A binder to this site on a bacterial TerB family tellurite resistance protein had to cover scattered nonpolar patches on a mostly helical surface while accommodating the carboxylates, amides and hydroxyls between them. Burying such polar groups strips them of water, which is costly unless they find new partners.

Target sequence: MNPLSNPLEGFSAEFYLATLSEVAHSDGLHPIEEELLRQQATSFGVNFDELPQVPHDLSQIPWATRVLVYRDALMLAYADHDVLSPQEVEYLGQLVNRMQLPDNVVSEIGTWVISYEKLLDGMMSLLEEPT

Starting nanobody sequence: EVQLVESGGGLVQTGGSLRLSCTASGSINGSIGAGWYRQVPGTQYELVAGIIFGSVTIYEDSVKGRFTISRDNAKNTLYLQMNSLKPEDTGMYYCAGWTNEEDRLSWGQGTQVTVSS

Predicted structure:
Amino acid sequence: MNPLSNPLEGFSAEFYLATLSEVAHSDGLHPIEEELLRQQATSFGVNFDELPQVPHDLSQIPWATRVLVYRDALMLAYADHDVLSPQEVEYLGQLVNRMQLPDNVVSEIGTWVISYEKLLDGMMSLLEEPT
Amino acid sequence: EVQLVESGGGLVQTGGSLRLSCTASGSINGSIGAGWYRQVPGTQYELVAGIIFGSVTIYEDSVKGRFTISRDNAKNTLYLQMNSLKPEDTGMYYCAGWTNEEDRLSWGQGTQVTVSS
């Protein structure tokens, strides 16, 4: 990975991907989610088929890393736009507790993700020619 | 154990309105989420309306503009105002909310909504 583009400098890419893989598997691994994760694993030089088990206690990971891992896990779960399955909500809530993220931070990250997805959707709609 | 109790379901004609209520015996953590899910036989639970991340409301596309979710934190109660009901809104509606005591989503027993004609 290019160090200038790695917001997770000093964090294990294997644990990052393992966490995202657990989110994706919470209600069944979707082929699109699997492809995205495999592309990221290739970028990190990580074997997607040999990811480690994620430890239960994640509170010792640096603060910025916890925020970014949760953000990306939420974005992966929200990838099918406006729909979170009960299984995904449950996994994300347990992840928050494993990371010991405060409620206000969780709310701010979630608001950010929804705003970002709406901005992306707005641009995608502009790329489609009106009928 | 936190219990969620739904009420307000029933039979209503097309174009009618219903107001669902869900009262929890303990605090629901709005930072994680709370909402109304619908199960049609043979399908998974589908989100109908939710309050997530403290105060952000989200809605399934088919109910936007017709349904409004709201919450009264003092009463630990979640509401779903359902207007302009259509036969395709028929289903079992479940309240669910994250509870810190359980470290998981807690679910109600469900309330049936049936929209005729």

All structures were computed, and every verdict on binding was a prediction from the modeled interface, not a measurement. Numbering runs sequentially along each chain, not by an antibody scheme.

Initially, the binder's CDR1 lay near target Asp103, CDR2 reached target Leu74 and Ile114, and CDR3 followed the target helix from Pro86 to Asn97. Each round altered the incumbent, the best design up to that point.

## Round 1

The first variant carried G54Q+L105T. Binder Gly54 in CDR2 had grazed target Ser107, while Leu105 in CDR3 had rested against target Pro86 and Val89. The pair was computed to be unfavorable, and the variant could not be placed reliably. Shortening the leucine may have cost nonpolar contact, although the two effects were not separated.

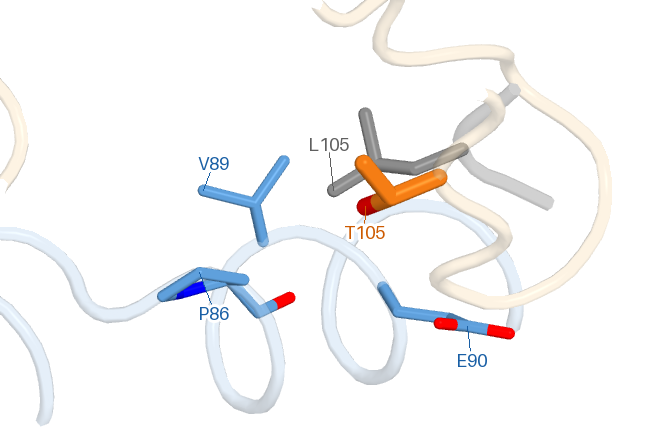
L105T overlaid on the earlier pose, with the old side chain gray, the new one orange, and target Pro86, Val89 and Glu90 blue. In every panel, a dashed line is a polar contact in that particular model; a bond that most other predictions lack is treated as absent in the text.

## Round 2

I58T+R104H changed two peripheral binder residues: Ile58 in CDR2, near target Tyr78, and Arg104 in CDR3, near target Glu90. The result was computed to be neutral, and the incumbent stayed. Thr58 skimmed target Tyr78 and Val83, and His104 still only brushed Glu90, suggesting that little was gained or lost.

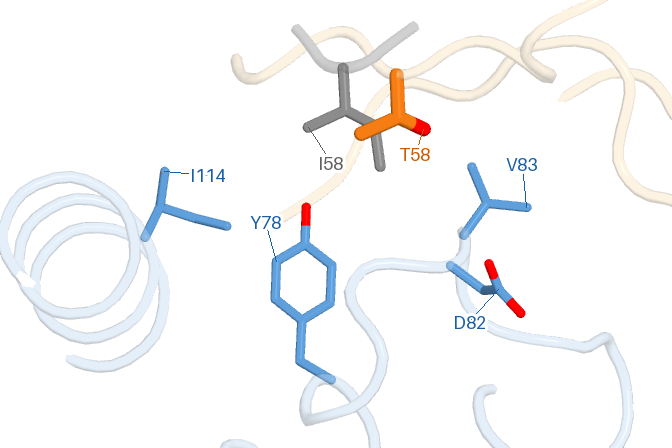
I58T beside target Tyr78, Asp82, Val83 and Ile114.

## Round 3

F53Y added a hydroxyl to binder Phe53 in CDR2, whose ring lay against target Leu74, Gly110 and Ile114 and whose backbone hydrogen-bonded to target Ser107. Computed to be neutral, it was not kept. Tyr53 preserved those contacts and also pressed against Ser107, while the backbone of binder Leu105 gained a hydrogen bond to target Glu90. The shared aromatic ring probably did most of the work.

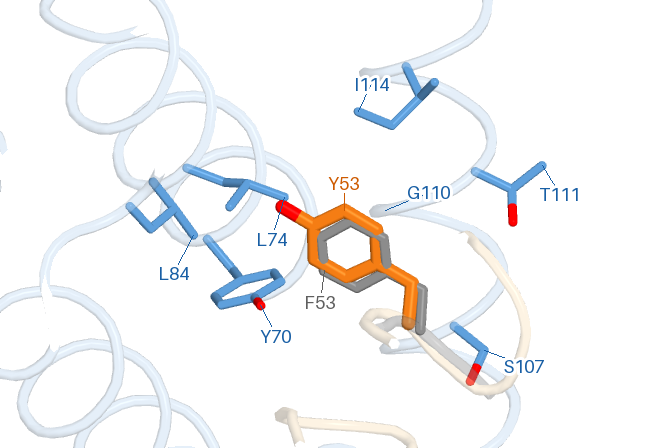
F53Y among target Leu74, Ser107, Gly110 and Ile114.

## Round 4

R104K exchanged the binder arginine bordering target Glu90 for another cation. This was computed to be neutral and was set aside. Lys104 made closer contact with Glu90, but a flexible side chain of the same charge apparently offered no net advantage.

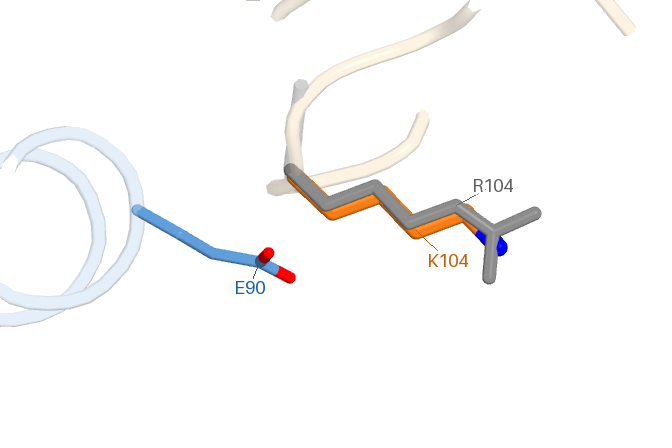
R104K next to target Glu90.

## Round 5

L105G removed the binder side chain that covered target Pro86 and Val89. The substitution was computed to be unfavorable, and no dependable binding geometry emerged. Glycine presumably left this nonpolar patch uncovered and may also have loosened CDR3.

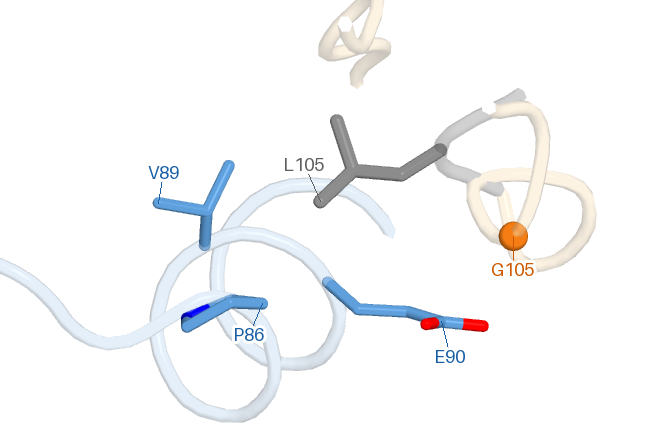
L105G superimposed on the earlier pose, with target Pro86, Val89 and Glu90.

## Round 6

With L105R, the same binder leucine over target Pro86 and Val89 became long and charged. Arginine was computed to be unfavorable as well, leaving the placement uncertain. Despite the nearby target Glu90, the position seemed to need compact hydrocarbon more than a complementary charge.

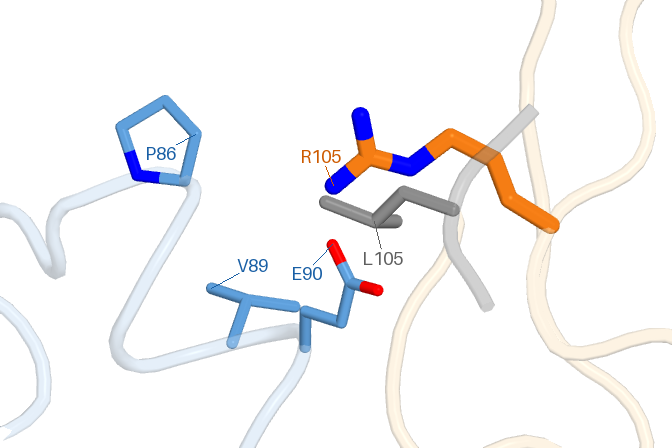
L105R near target Pro86, Val89 and Glu90.

## Round 7

W98T replaced binder Trp98 in CDR3, which lay across target Glu90, Gly93 and Gln94. The change was computed to be unfavorable, and the complex could not be modeled with confidence. A helical glycine leaves a shallow hollow that a flat ring can cover, and threonine was probably too short to do so.

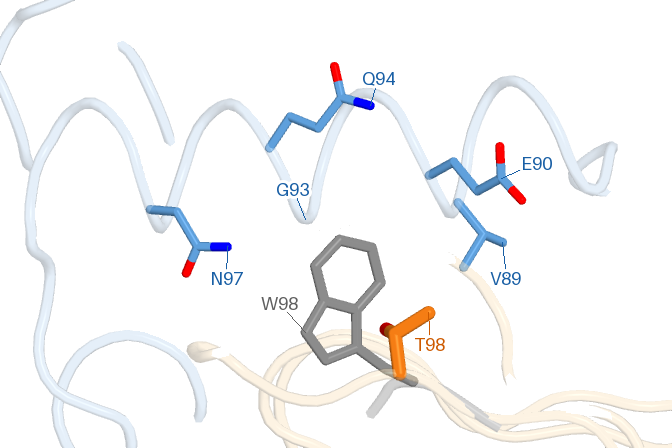
W98T facing target Glu90, Gly93 and Gln94.

## Round 8

In CDR1, I32L moved the branch point of binder Ile32, which contacted target Gly93 and Val96. The effect was computed to be neutral, so isoleucine remained. Leu32 met target Val89, Leu92 and Gly93, and the binder Leu105 backbone bonded to target Glu90, but binder Ser31 lost its hydrogen bonds to target Asp103 and Ser107. These changes may have offset one another.

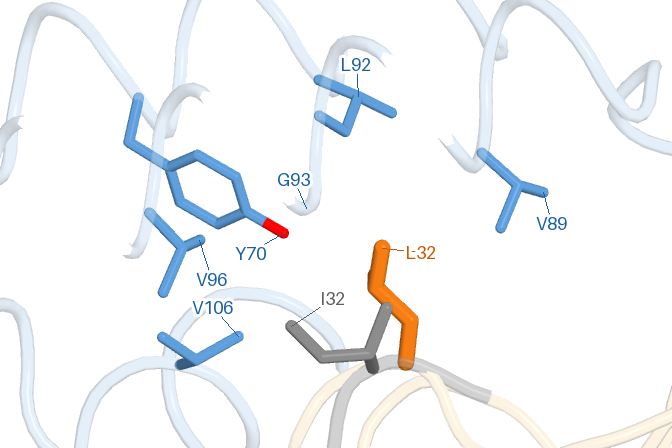
I32L with target Val89, Leu92, Gly93 and Val96.

## Round 9

G54N+W98M altered both the binder glycine beside target Ser107 and the tryptophan spanning target Glu90, Gly93 and Gln94. Together they were computed to be unfavorable, with no trustworthy pose. Flexible methionine may have been a poor replacement for a flat ring, though Asn54 could also have contributed.

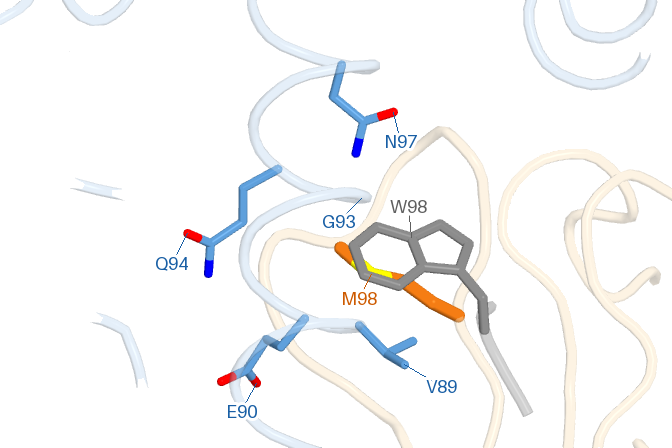
W98M opposite target Glu90, Gly93 and Gln94.

## Round 10

N29F+L105N replaced binder Asn29 in CDR1, a hydrogen-bond partner of target Asp103, along with the leucine on target Pro86 and Val89. The combination was computed to be unfavorable, and the starting design remained the incumbent. New contacts could not be assigned. Either substitution might have been responsible, since a phenyl ring cannot reproduce that hydrogen bond and an amide poorly matches a nonpolar patch.

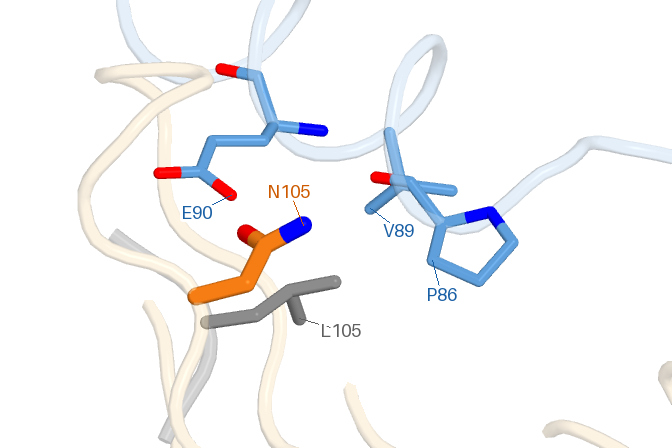
L105N laid over the earlier pose, beside target Pro86, Val89 and Glu90.

## Round 11

S31A removed the hydroxyl of binder Ser31 in CDR1, which had leaned on target Asp103 and hydrogen-bonded to its backbone and to target Ser107. Alanine was computed to be favorable, and the variant became the incumbent. Ala31 nestled against target Asp103 and Val106. Binder Phe53 traded target Ile114 for Leu84, binder Ile58 picked up Ile114, and binder Ile32 left target Val96. The serine's hydrogen bonds may not have repaid the cost of burying its hydroxyl, whereas a methyl group suited the neighboring valine.

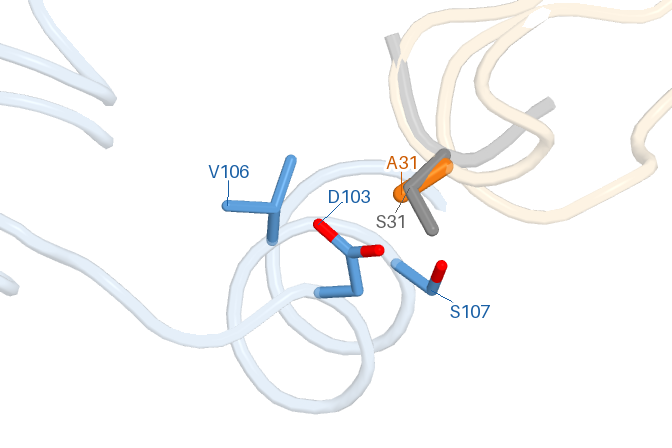
S31A alongside target Asp103, Val106 and Ser107.

## Round 12

On the Ala31 background, G54A added a methyl group to binder Gly54, at the fringe of target Ser107. It was computed to be neutral and was not retained. Ala54 still scarcely reached the serine, so the methyl probably added little. Binder Phe53 returned from target Leu84 to Ile114, which binder Ile58 no longer contacted.

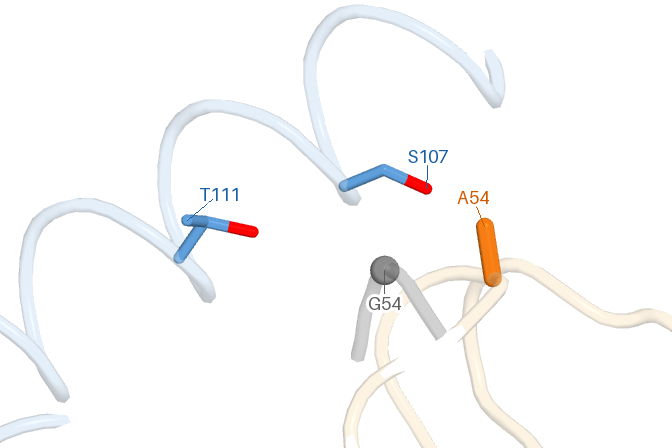
G54A near target Ser107 and Thr111.

## Round 13

A31Y put a large ring where binder Ala31 met target Asp103 and Val106. The outcome was computed to be strongly unfavorable, and the binder had no well-defined placement. A space that accepted serine and alanine was probably too tight for tyrosine.

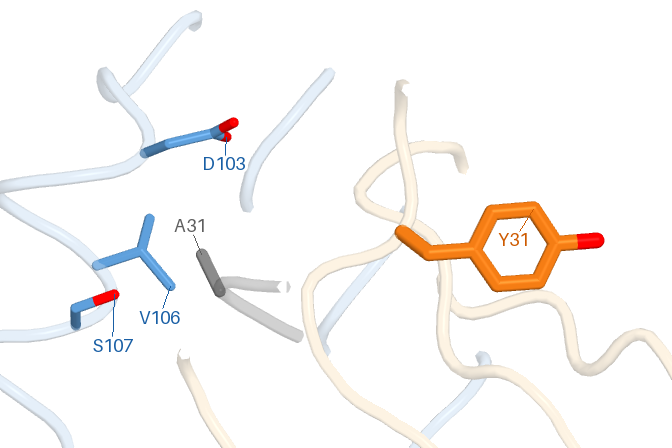
A31Y overlaid on the earlier pose, with target Asp103, Val106 and Ser107.

## Round 14

W98Y exchanged the binder's indole over target Glu90, Gly93 and Gln94 for a phenol. This substitution was computed to be favorable and joined S31A in the incumbent. Tyr98 kept those contacts and added hydrogen bonds to target Asn97 and the backbone of target Gln94. Unlike threonine or methionine, it offered a flat face together with a polar tip, which likely explained the gain.

Elsewhere, binder Ile32 regained target Val96, binder Leu105 reached target Glu90, and binder Phe53 moved from target Leu84 to Ile114 as binder Ile58 left it. A close approach of like charges, binder Asp61 and target Asp82, also disappeared.

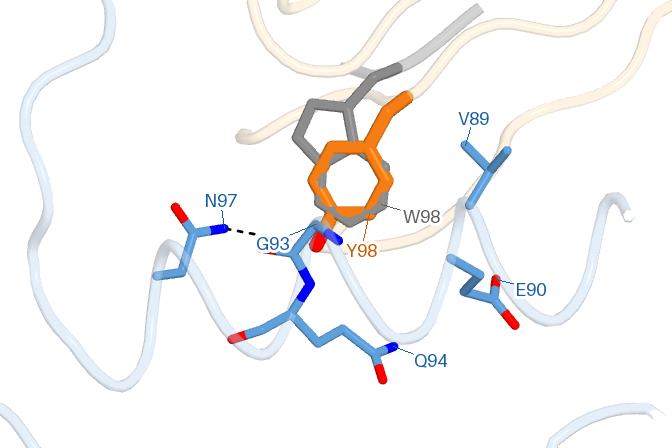
W98Y with target Glu90, Gly93, Gln94 and Asn97.

## Round 15

A31E+G54H enlarged two small binder residues, Ala31 against target Asp103 and Val106, and Gly54 near target Ser107. The variant was computed to be strongly unfavorable and yielded no reliable arrangement. Glutamate plausibly crowded the site and repelled target Asp103, but a contribution from His54 could not be excluded.

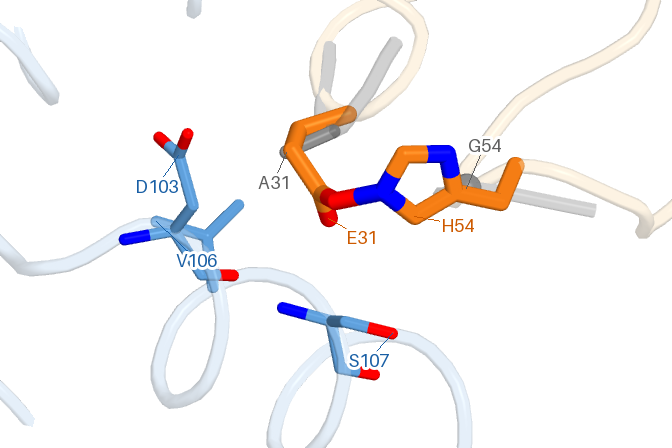
A31E+G54H with target Asp103, Val106 and Ser107.

## Round 16

F53L made binder Phe53, seated on target Leu74, Gly110 and Ile114, smaller and aliphatic. Leucine was computed to be strongly unfavorable, and its contacts were left unresolved. Because tyrosine had been tolerated, the surface around Gly110 appeared to require the reach and flatness of a ring, beyond simple hydrophobicity.

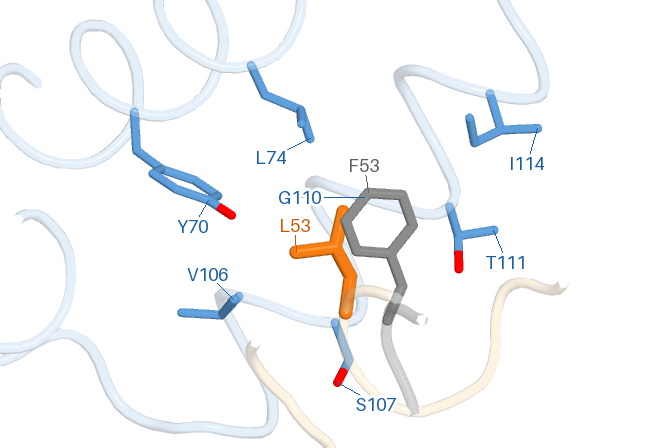
F53L among target Leu74, Gly110 and Ile114.

## Round 17

G54S+I58D made two binder CDR2 positions more polar. Gly54 had only slight contact with target Ser107, as did Ile58 with target Tyr78 and Val83. The pair was computed to be favorable and was carried forward. Ser54 hydrogen-bonded to Ser107, and Asp58 settled against Val83. Binder Asn29 bonded to target Asp103, binder Ile52 and Phe53 gained target Leu84 and Tyr78, respectively, and binder Ile32 lost target Val96. The serine's bond and a closer seating of CDR2 may both have helped, but neither substitution was tested alone.

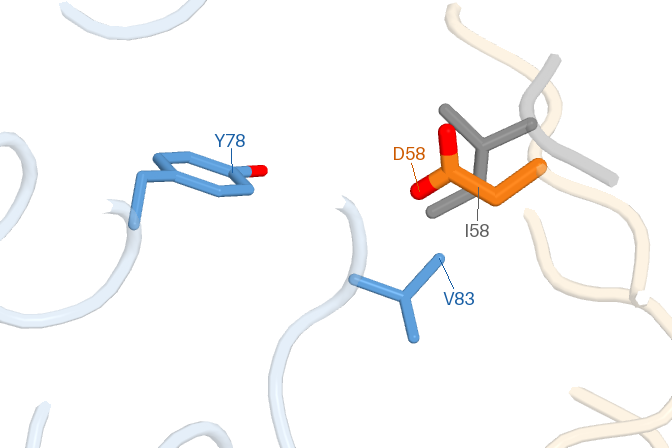
I58D beside target Tyr78 and Val83.

## Round 18

G33H+F53Q changed binder Gly33 in CDR1, which just reached target Val89, and Phe53, which now covered target Leu74, Tyr78, Ser107, Gly110 and Ile114. These substitutions were computed to be strongly unfavorable. In a shifted pose, His33 hydrogen-bonded to target Tyr78 and contacted target Leu84 and Val89, while Gln53 touched and hydrogen-bonded to Ser107 alone. Binder Ile52 lost target Leu84, and binder Ser54 lost its bond to Ser107. Loss of the aromatic packing probably outweighed the new contacts, although the histidine may itself have displaced the binder.

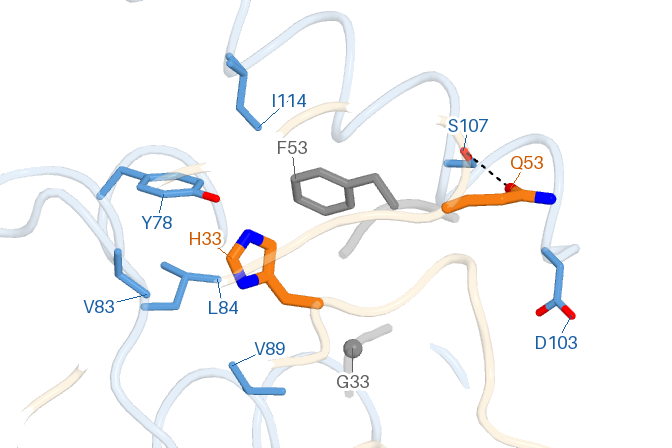
G33H+F53Q with target Tyr78, Leu84, Val89, Ser107 and Ile114.

## What the predictions favored

The best design came from round 17 and carried S31A+G54S+I58D+W98Y. It was computed to be far more favorable than the starting nanobody, and its interface was modeled with confidence.

Final sequence: EVQLVESGGGLVQTGGSLRLSCTASGSINGAIGAGWYRQVPGTQYELVAGIIFSSVTDYEDSVKGRFTISRDNAKNTLYLQMNSLKPEDTGMYYCAGYTNEEDRLSWGQGTQVTVSS

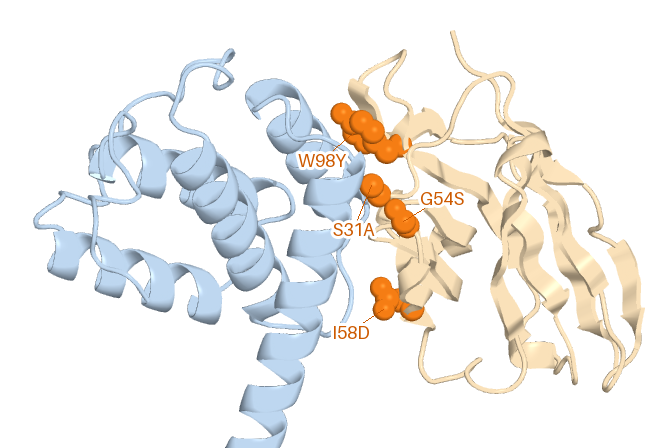
The final complex, with the target pale blue, the binder pale orange and the side chains that differ from the start as orange spheres.

The predictions favored flat binder rings over the target's helical glycines: phenylalanine or tyrosine at position 53 over Gly110, and tyrosine in preference to tryptophan at 98 over Gly93, where it could also hydrogen-bond to target Gln94 and Asn97. They favored leucine at binder position 105, joining framework Tyr37 and Trp107 around target Pro86, and a small nonpolar alanine at 31 against target Asp103 and Val106. Binder Ser54 and Asp58 were favored as a pair, facing target Ser107 and Val83, while binder positions 32 and 104 tolerated the replacements tried.

For predicted binding, the changes to avoid in the binder were loss of the ring at 53 or 98, glycine or polar side chains at 105, and bulk, or possibly negative charge, at 31. Polar groups seemed most useful where they added a hydrogen bond while leaving the nonpolar packing intact.